Designing a minibinder against a DUF2513 protein

A methionine on one of the target's helices lies amid the binding site, with lysines around the rim and short strands alongside. The target is a DUF2513 domain-containing protein from Parasutterella excrementihominis, and the binder is a helical chain of 70 residues. All structures and binding outcomes here come from computer prediction, not measurement.

Target sequence: MSESKMKRDWMLIKQLLQKFEDETIKEYLSGLMAEKVERRLDESEEQWQERKKESDHFKAMVLAQLLLMEDSGMIAGCEINILNRTAFTLPGLFPRLTMKGQDTLDALRNQGIWAKVKDTAKERALPITLELIFEVLKAAVRVNG

Starting binder: SEDERYIKKLVKQAQYLFKVSKSPKDKDMLKDKLDDLAAYLLAEDYDKAMEVAKQLEPLINRVDQKVKNQ

Modelled complex:
Amino acid sequence: MSESKMKRDWMLIKQLLQKFEDETIKEYLSGLMAEKVERRLDESEEQWQERKKESDHFKAMVLAQLLLMEDSGMIAGCEINILNRTAFTLPGLFPRLTMKGQDTLDALRNQGIWAKVKDTAKERALPITLELIFEVLKAAVRVNG
Amino acid sequence: SEDERYIKKLVKQAQYLFKVSKSPKDKDMLKDKLDDLAAYLLAEDYDKAMEVAKQLEPLINRVDQKVKNQ
């Protein structure tokens, strides 16, 4: 596995934030954990093992984003309980977005804001951070307000 | 509960064996059962979670014996 588990994937973070907002995160994660990669008729053992490895990598990426979201204060009402690198549960009575999580999701949904965030990060040759997202969001509110 | 303690014990044993086993096949089998257990726990299907735990226990016992001999 690469070192990508702690890298931010903003599109995946957006999708996960939406599932917290919709109260479908546990259903989504359950389906993800239950997914099996079946060997195809024309597939070699090596090809099949590679597809299984890619599936596992995606599960590990989802876990990594959830941990980043938790560390950033975007989610509350749950805990991330790790059984294995690709197997985890979400104990808690009410998994939800915090105000910060909702603000982040709103910024990610706004095509103008997101475009400006990407352009600004490119201009500065820096990664997209939560601080940059909120900087762009604040600037947009001042112009419109 | 007694069921929750049973599952937690099995998970801890499986985690350890996954870490120390030198058998890729055994690691895959442990991983597969932990994935299933997580899926049923996330779905709050505790009957099926317990069914998976009961399948995991004999696997743990077999893998433990192999680890002791490697």
């Amino acid at each position: 596995m690469s070192e990508s588990k702690m890298k931010r994937d903003w599109m995946l973070i957006k999708q996960l934030l939406q599932k917290f907002e919709d109260e479908t995160i546990k259903e989504y994660l359950s389906g993800l954990m239950a997914e099996k990669v079946e060997r195809r008729l024309d597939e070699s053992e090596e090809q099949w093992q590679e597809r299984k490895k890619e599936s596992d990598h995606f599960k590990a990426m989802v876990l990594a984003q959830l941990l980043l979201m938790e560390d950033s204060g975007m989610i509350a009402g749950c805990e991330i309980n790790i059984l294995n690198r690709t197997a985890f549960t979400l104990p808690g009575l009410f998994p939800r977005l915090t105000m910060k999580g909702q603000d982040t999701l709103d910024a990610l949904r706004n095509q103008g804001i997101w475009a400006k965030v990407k352009d600004t990060a490119k201009e500065r040759a820096l990664p997209i951070t939560l601080e940059l997202i909120f900087e762009v969001l604040k600037a947009a509110v001042r112009v419109n307000g | 509960s007694e069921d929750e303690r049973y599952i937690k014990k099995l998970v801890k044993q499986a985690q350890y064996l996954f870490k120390v086993s030198k058998s890729p096949k055994d690691k895959d089998m442990l991983k597969d059962k932990l994935d299933d257990l997580a899926a049923y726990l996330l779905a709050e299907d505790y009957d099926k979670a317990m069914e998976v735990a009961k399948q995991l226990e004999p696997l743990i016992n077999r893998v433990d014996q192999k680890v002791k001999n490697q």

Each trial makes swaps in the reference, the best binder so far.

Trial 1. What do F18W and A43H do? Binder Phe18 only grazes target Asn84, as binder Ala43 does target Ser30. Prediction: the variant badly underperforms in silico. The new rings make the same glancing contacts, which leaves the drop unexplained.

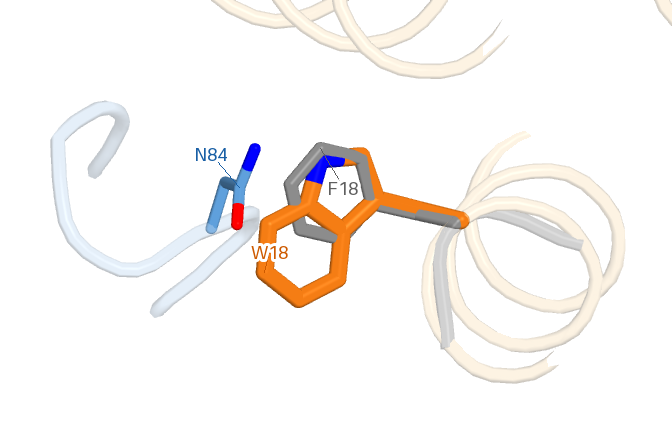
F18W near target Asn84, with the old side chain gray, the new one orange and target residues blue. Each close-up shows one of several predicted models, with close polar atoms joined by dashes; the text counts only contacts that most of the models share.

Trial 2. How do A39L and L42D fare? Binder Ala39 rests on target Met33 and Ala34, and its backbone hydrogen-bonds to target Ser30. Binder Leu42 nestles among target Leu29, Ser30, Thr89 and Leu90. Prediction: binding is sharply reduced. No reliable complex emerges. Leucine may crowd the alanine's space, while aspartate would bring charge into a largely nonpolar patch.

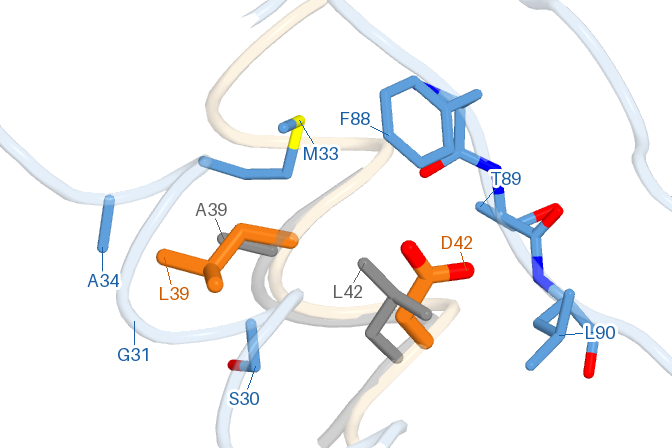
L42D and A39L overlaid on the earlier pose, near target Ser30, Met33 and Leu90.

Trial 3. What follows from D28N and D35L? Binder Asp28 brushes target Lys52, and binder Asp35 forms a salt bridge with target Lys59. Prediction: the pair is very damaging. The binder's placement becomes uncertain, perhaps because leucine offers the lysine no polar partner.

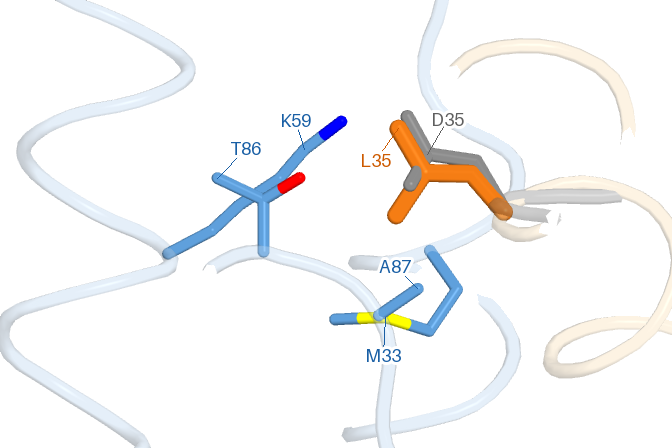
D35L overlaid on the earlier pose, near target Lys59 and Thr86.

Trial 4. What about D35I with A38F? Binder Asp35 pairs with target Lys59, while binder Ala38 lies against target Met33 and Ala87. Prediction: affinity falls steeply. The model cannot settle on a complex. Isoleucine cannot keep the salt bridge, and a phenyl ring may not fit where a methyl group sat.

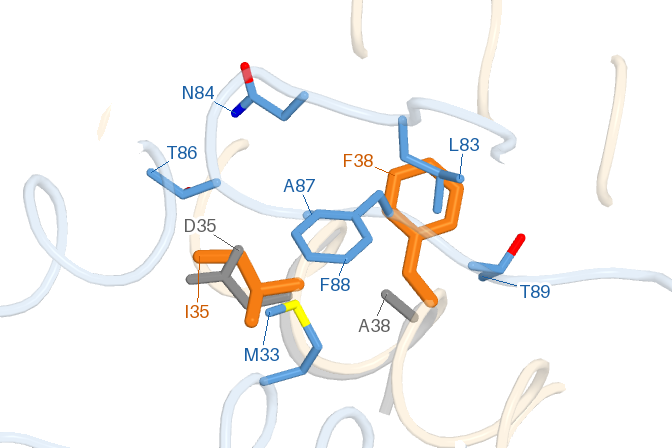
D35I and A38F overlaid on the earlier pose, near target Met33, Thr86 and Ala87.

Trial 5. How does the binder respond to L37R and A39L? Its Leu37 touches target Leu83, and its Ala39 sits on target Met33 and Ala34. Prediction: the variant is far inferior by the score. With no dependable pose, plausible causes are a charge beside the target's leucine and crowding at binder position 39.

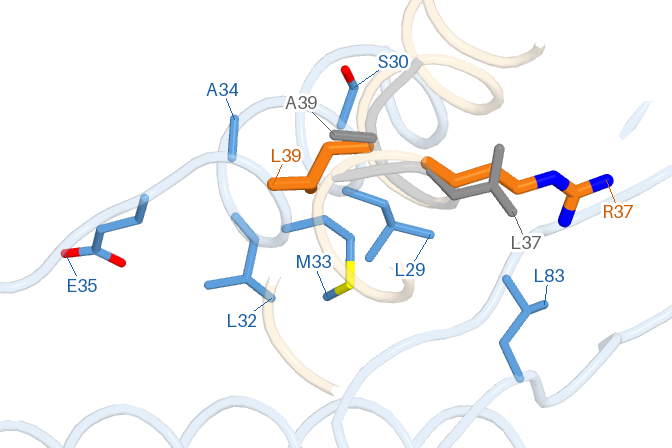
A39L and L37R overlaid on the earlier pose, near target Met33, Ala34 and Leu83.

Trial 6. What comes of D26A and K31E? Binder Asp26 has no lasting target contact. Binder Lys31 leans on target Asp56 in a salt bridge but lies near the like charge of target Lys59. Prediction: the variant outperforms in silico and becomes the reference, carrying both swaps forward. Ala26 stays clear of the target. Binder Glu31 forms a salt bridge with target Arg85 and a hydrogen bond with target Thr86, and binder Phe18 now meets Arg85 too. These gains may outweigh repulsion from target Asp56, though neither swap is tested alone.

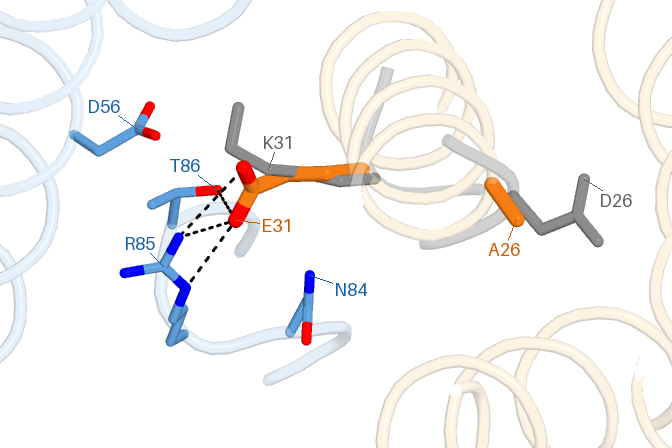
K31E and D26A, with target Asp56, Arg85 and Thr86.

Trial 7. Where do A39G and E44Y lead? Binder Ala39 contacts target Ser30, Met33 and Ala34, and binder Glu44, in a loop, pairs with target Lys26. Prediction: binding is greatly reduced. Glycine keeps the backbone bond to Ser30 but loses the packing, and tyrosine replaces the salt bridge with a hydrogen bond. Either loss could matter, as could glycine's tendency to loosen helices.

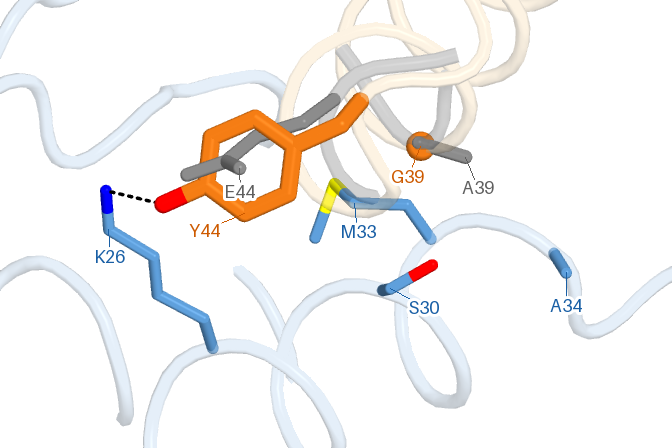
A39G and E44Y, with target Lys26, Ser30, Met33 and Ala34.

Trial 8. What is the effect of K27I and L42F? Binder Lys27 makes no persistent contact, whereas binder Leu42 fills the patch around target Leu29 and Leu90. Prediction: the design underperforms by a wide margin in silico. Its docking is unresolved, possibly because the rigid ring is too large for that patch.

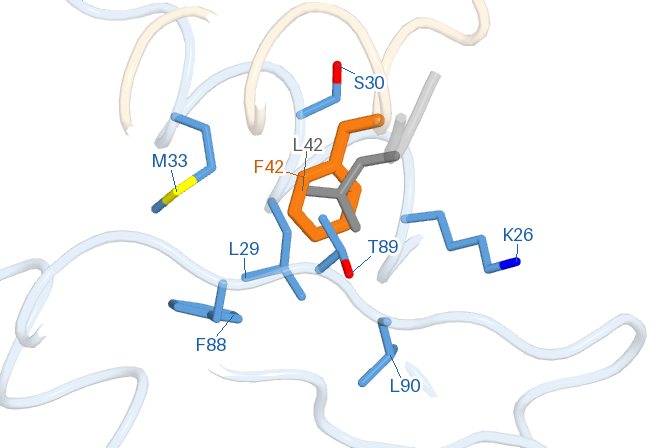
L42F among target Leu29, Ser30, Thr89 and Leu90.

Trial 9. How do F18Y and A39N compare with the reference? Binder Phe18 lies against target Arg85, and binder Ala39 against target Met33 and Ala34. Prediction: affinity drops a long way. No convincing pose is found. Asparagine may be too big and polar for the alanine's seat, although the tyrosine could contribute.

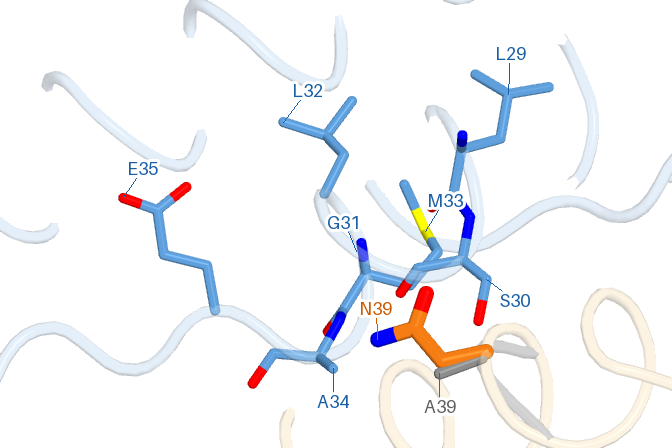
A39N overlaid on the earlier pose, near target Ser30, Met33 and Ala34.

Trial 10. What happens with A38M and A43Y? Binder Ala38 contacts target Met33 and Ala87, and binder Ala43 just reaches target Ser30. Prediction: together they are strongly damaging. The arrangement of the chains is left in doubt. Added bulk may hold the binder's second helix away from the target.

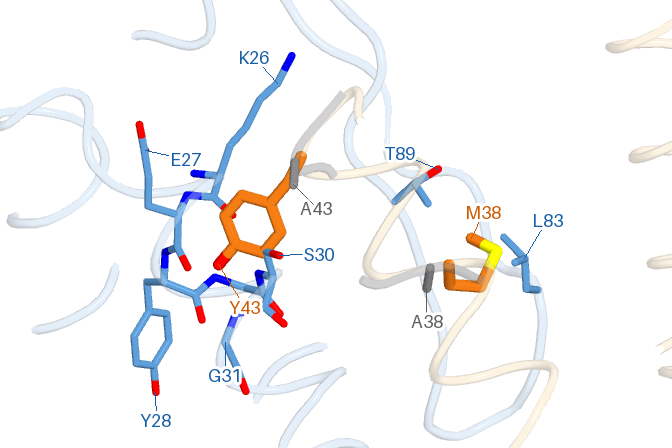
A38M and A43Y overlaid on the earlier pose, near target Ser30, Leu83 and Thr89.

Trial 11. What do D32A and L41R bring? Binder Asp32 forms a salt bridge with target Lys36, and binder Leu41 rests on target Thr89. Prediction: the result is much inferior by the score. No trustworthy complex forms, perhaps because a charge pair is removed while a nonpolar contact turns charged.

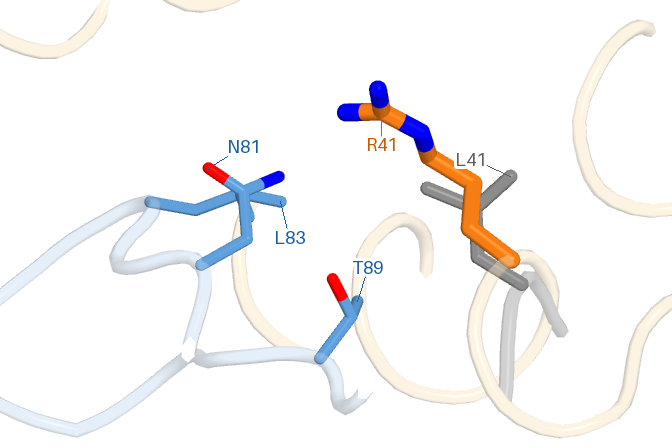
L41R overlaid on the earlier pose, near target Leu83 and Thr89.

Trial 12. How do L37F and A39I turn out? Binder Leu37 meets target Leu83, and binder Ala39 meets target Met33 and Ala34. Prediction: binding is heavily reduced. The pose is unreliable. Both swaps stay hydrophobic, so size and shape are the likelier trouble.

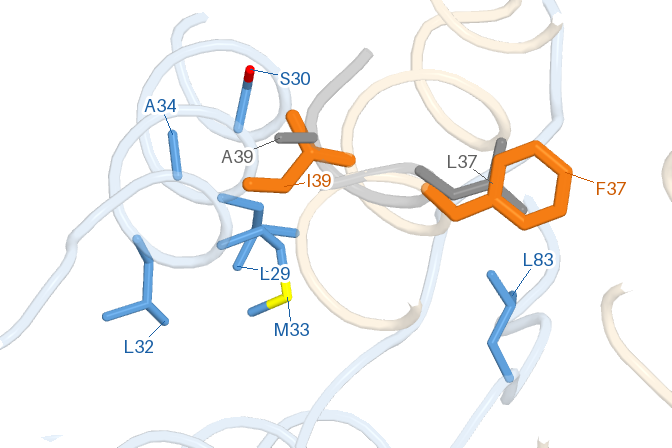
A39I and L37F overlaid on the earlier pose, near target Met33, Ala34 and Leu83.

Trial 13. What results from F18M and D35L? Binder Phe18 touches target Arg85, while binder Asp35 pairs with target Lys59 and, in this reference, hydrogen-bonds to target Thr86. Prediction: affinity falls markedly. The binder finds no clear seat. As in trial 3, leucine may leave polar target groups unsatisfied.

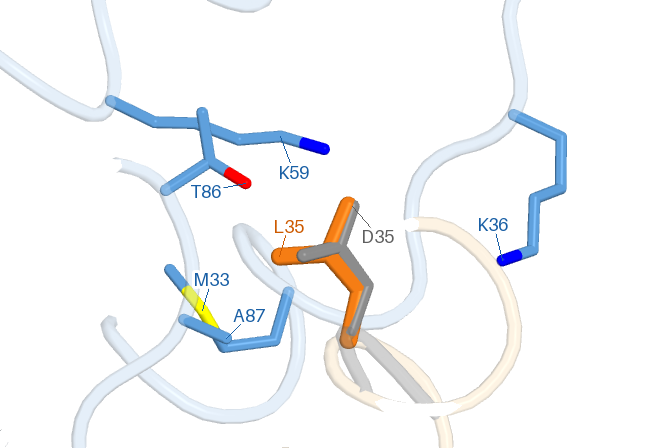
D35L overlaid on the earlier pose, near target Lys59 and Thr86.

Trial 14. How does the design take L37K and L42I? Binder Leu37 lies on target Leu83, and binder Leu42 between target Leu29 and Leu90. Prediction: it severely underperforms in silico. The complex is poorly defined. Lysine probably suits Leu83 badly, and isoleucine's branching near the backbone may spoil the fit.

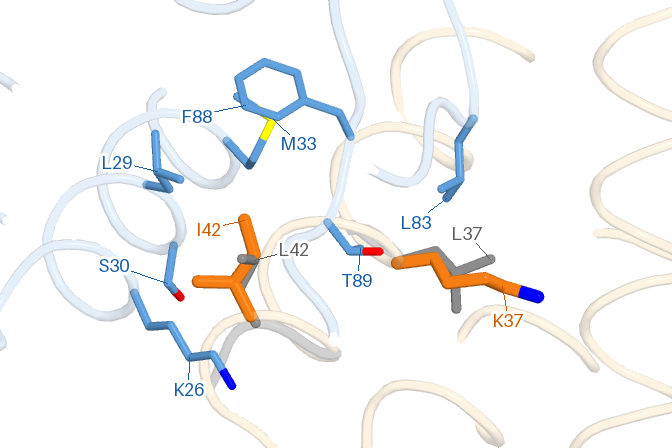
L42I and L37K overlaid on the earlier pose, near target Leu29, Leu83 and Thr89.

Trial 15. What about L34W and D36N? Binder Leu34 sits against target Asn84, and binder Asp36 forms a salt bridge with target Lys36. Prediction: the combination is highly damaging. No credible docking appears. Tryptophan may crowd the target's strand, and asparagine gives up the charge pairing.

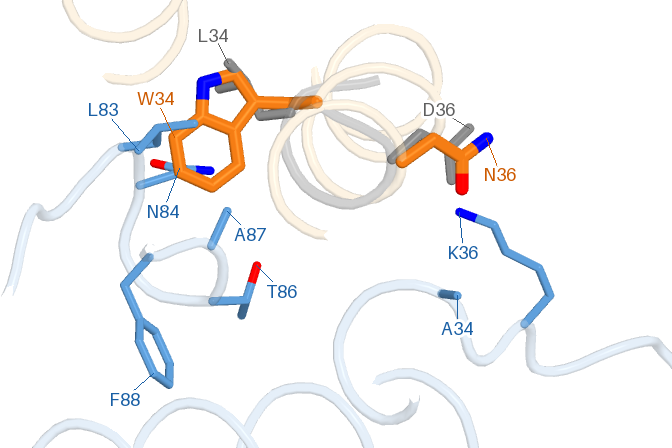
L34W and D36N overlaid on the earlier pose, near target Lys36 and Asn84.

Trial 16. What follows from K19A and D35Q? Binder Lys19 has no stable target contact, and binder Asp35 engages target Lys59 and Thr86. Prediction: affinity rises greatly, and this design, with both swaps, becomes the reference. Ala19 makes no steady contact either. Binder Gln35 hydrogen-bonds to target Asp56, Lys59 and Thr86 and lies against target Lys59 and Ala87. Binder Glu31 settles onto Thr86 and binder Leu34 onto target Leu83, while binder Phe18 leaves target Arg85. Glutamine's longer, neutral amide both donates and accepts hydrogen bonds, which probably suits these mixed charges, though Ala19 may share the credit.

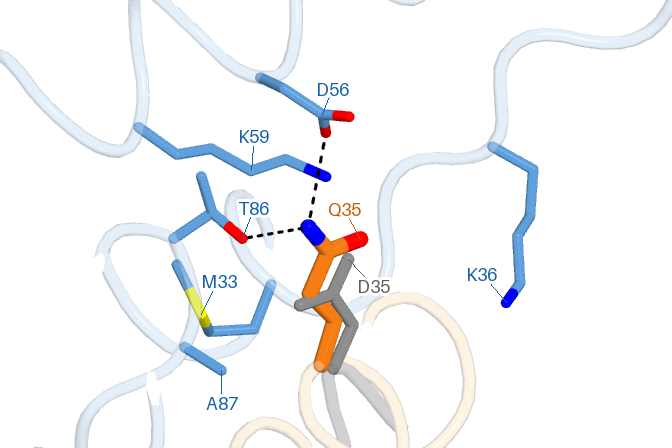
D35Q with target Asp56, Lys59, Thr86 and Ala87.

Trial 17. What do Q15M and Q35Y do? Binder Gln15 hydrogen-bonds to the backbone of target Ile82 and Leu83, and binder Gln35 links target Asp56, Lys59 and Thr86. Prediction: binding is drastically reduced. The model gives no firm placement. Methionine cannot reproduce the amide's bonds, and tyrosine is probably too bulky and stiff to replace glutamine.

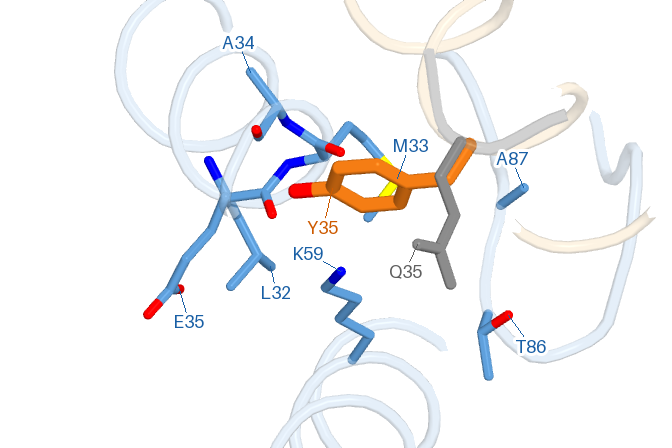
Q35Y overlaid on the earlier pose, near target Lys59, Thr86 and Ala87.

Trial 18. How do E31K and L42N fare? Binder Glu31 bonds to target Thr86 near the like charge of target Asp56, and binder Leu42 contacts target Leu29, Ser30, Thr89 and Leu90. Prediction: the pair is tolerated, with binding about unchanged, so the reference stays. Binder Lys31 regains its salt bridge to Asp56. Binder Asn42 still touches Leu29, Ser30 and Thr89 and hydrogen-bonds to the backbone of target Phe88 and Leu90. Binder Ala38 gains contact with Phe88, while binder Gln35 stops packing against target Lys59. The backbone bonds may compensate for lost hydrophobic contact, or the swaps may offset each other.

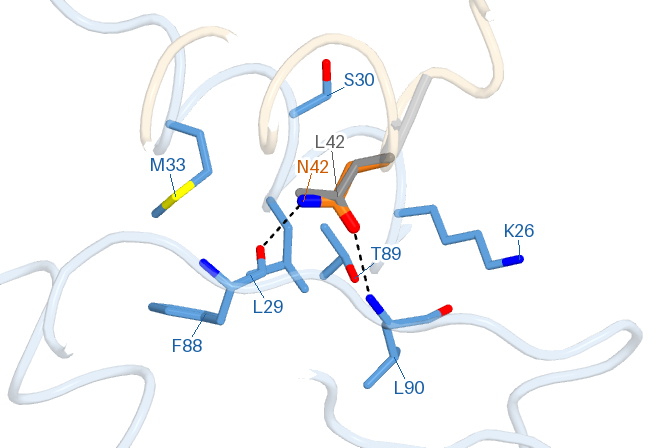
L42N with target Leu29, Phe88, Thr89 and Leu90.

Trial 19. What comes of A39E and L41W? Binder Ala39 rests on target Met33 and Ala34, and binder Leu41 on target Thr89. Prediction: the variant is far inferior by the score. Its pose cannot be trusted. Both swaps add bulk, and glutamate also brings charge to a seemingly tight, nonpolar spot.

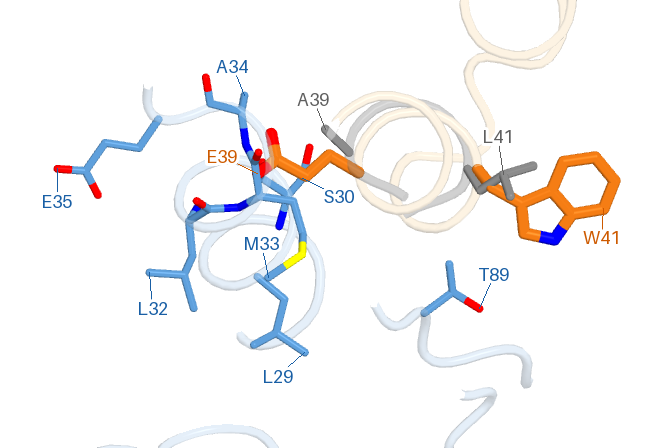
A39E and L41W overlaid on the earlier pose, near target Met33, Ala34 and Thr89.

The best design overall comes from trial 16. It carries K19A, D26A, K31E and D35Q, has a confidently modelled interface and far outperforms the start in silico.

Final binder: SEDERYIKKLVKQAQYLFAVSKSPKAKDMLEDKLQDLAAYLLAEDYDKAMEVAKQLEPLINRVDQKVKNQ

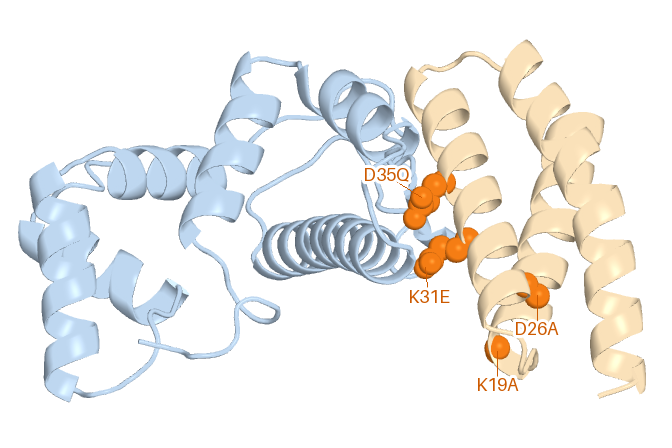
The final complex, with the target pale blue, the binder pale orange and side chains that differ from the start as orange spheres.

What does this target want? Every swap came with a partner, so lessons about single positions are inferences. The predictions favor a close-fitting second helix, with alanines at binder positions 38 and 39 against target Met33. They favor leucines at binder 34, 37 and 41 along target Leu83, Asn84 and Thr89. Binder position 42 takes leucine, or possibly asparagine bonded to the target backbone.

On the polar side, they favor glutamine at binder 35, between target Asp56, Lys59 and Thr86, and at binder 15, against the target strand. Acidic binder residues 28, 36 and 44 pair with target Lys52, Lys36 and Lys26 respectively. Binder position 31 finds partners as either glutamate or lysine.

The predictions argue against enlarging binder Ala38 or Ala39, trimming Ala39 to glycine, placing hydrophobic or aromatic side chains at 35, and replacing the interface leucines with charged residues or large rings.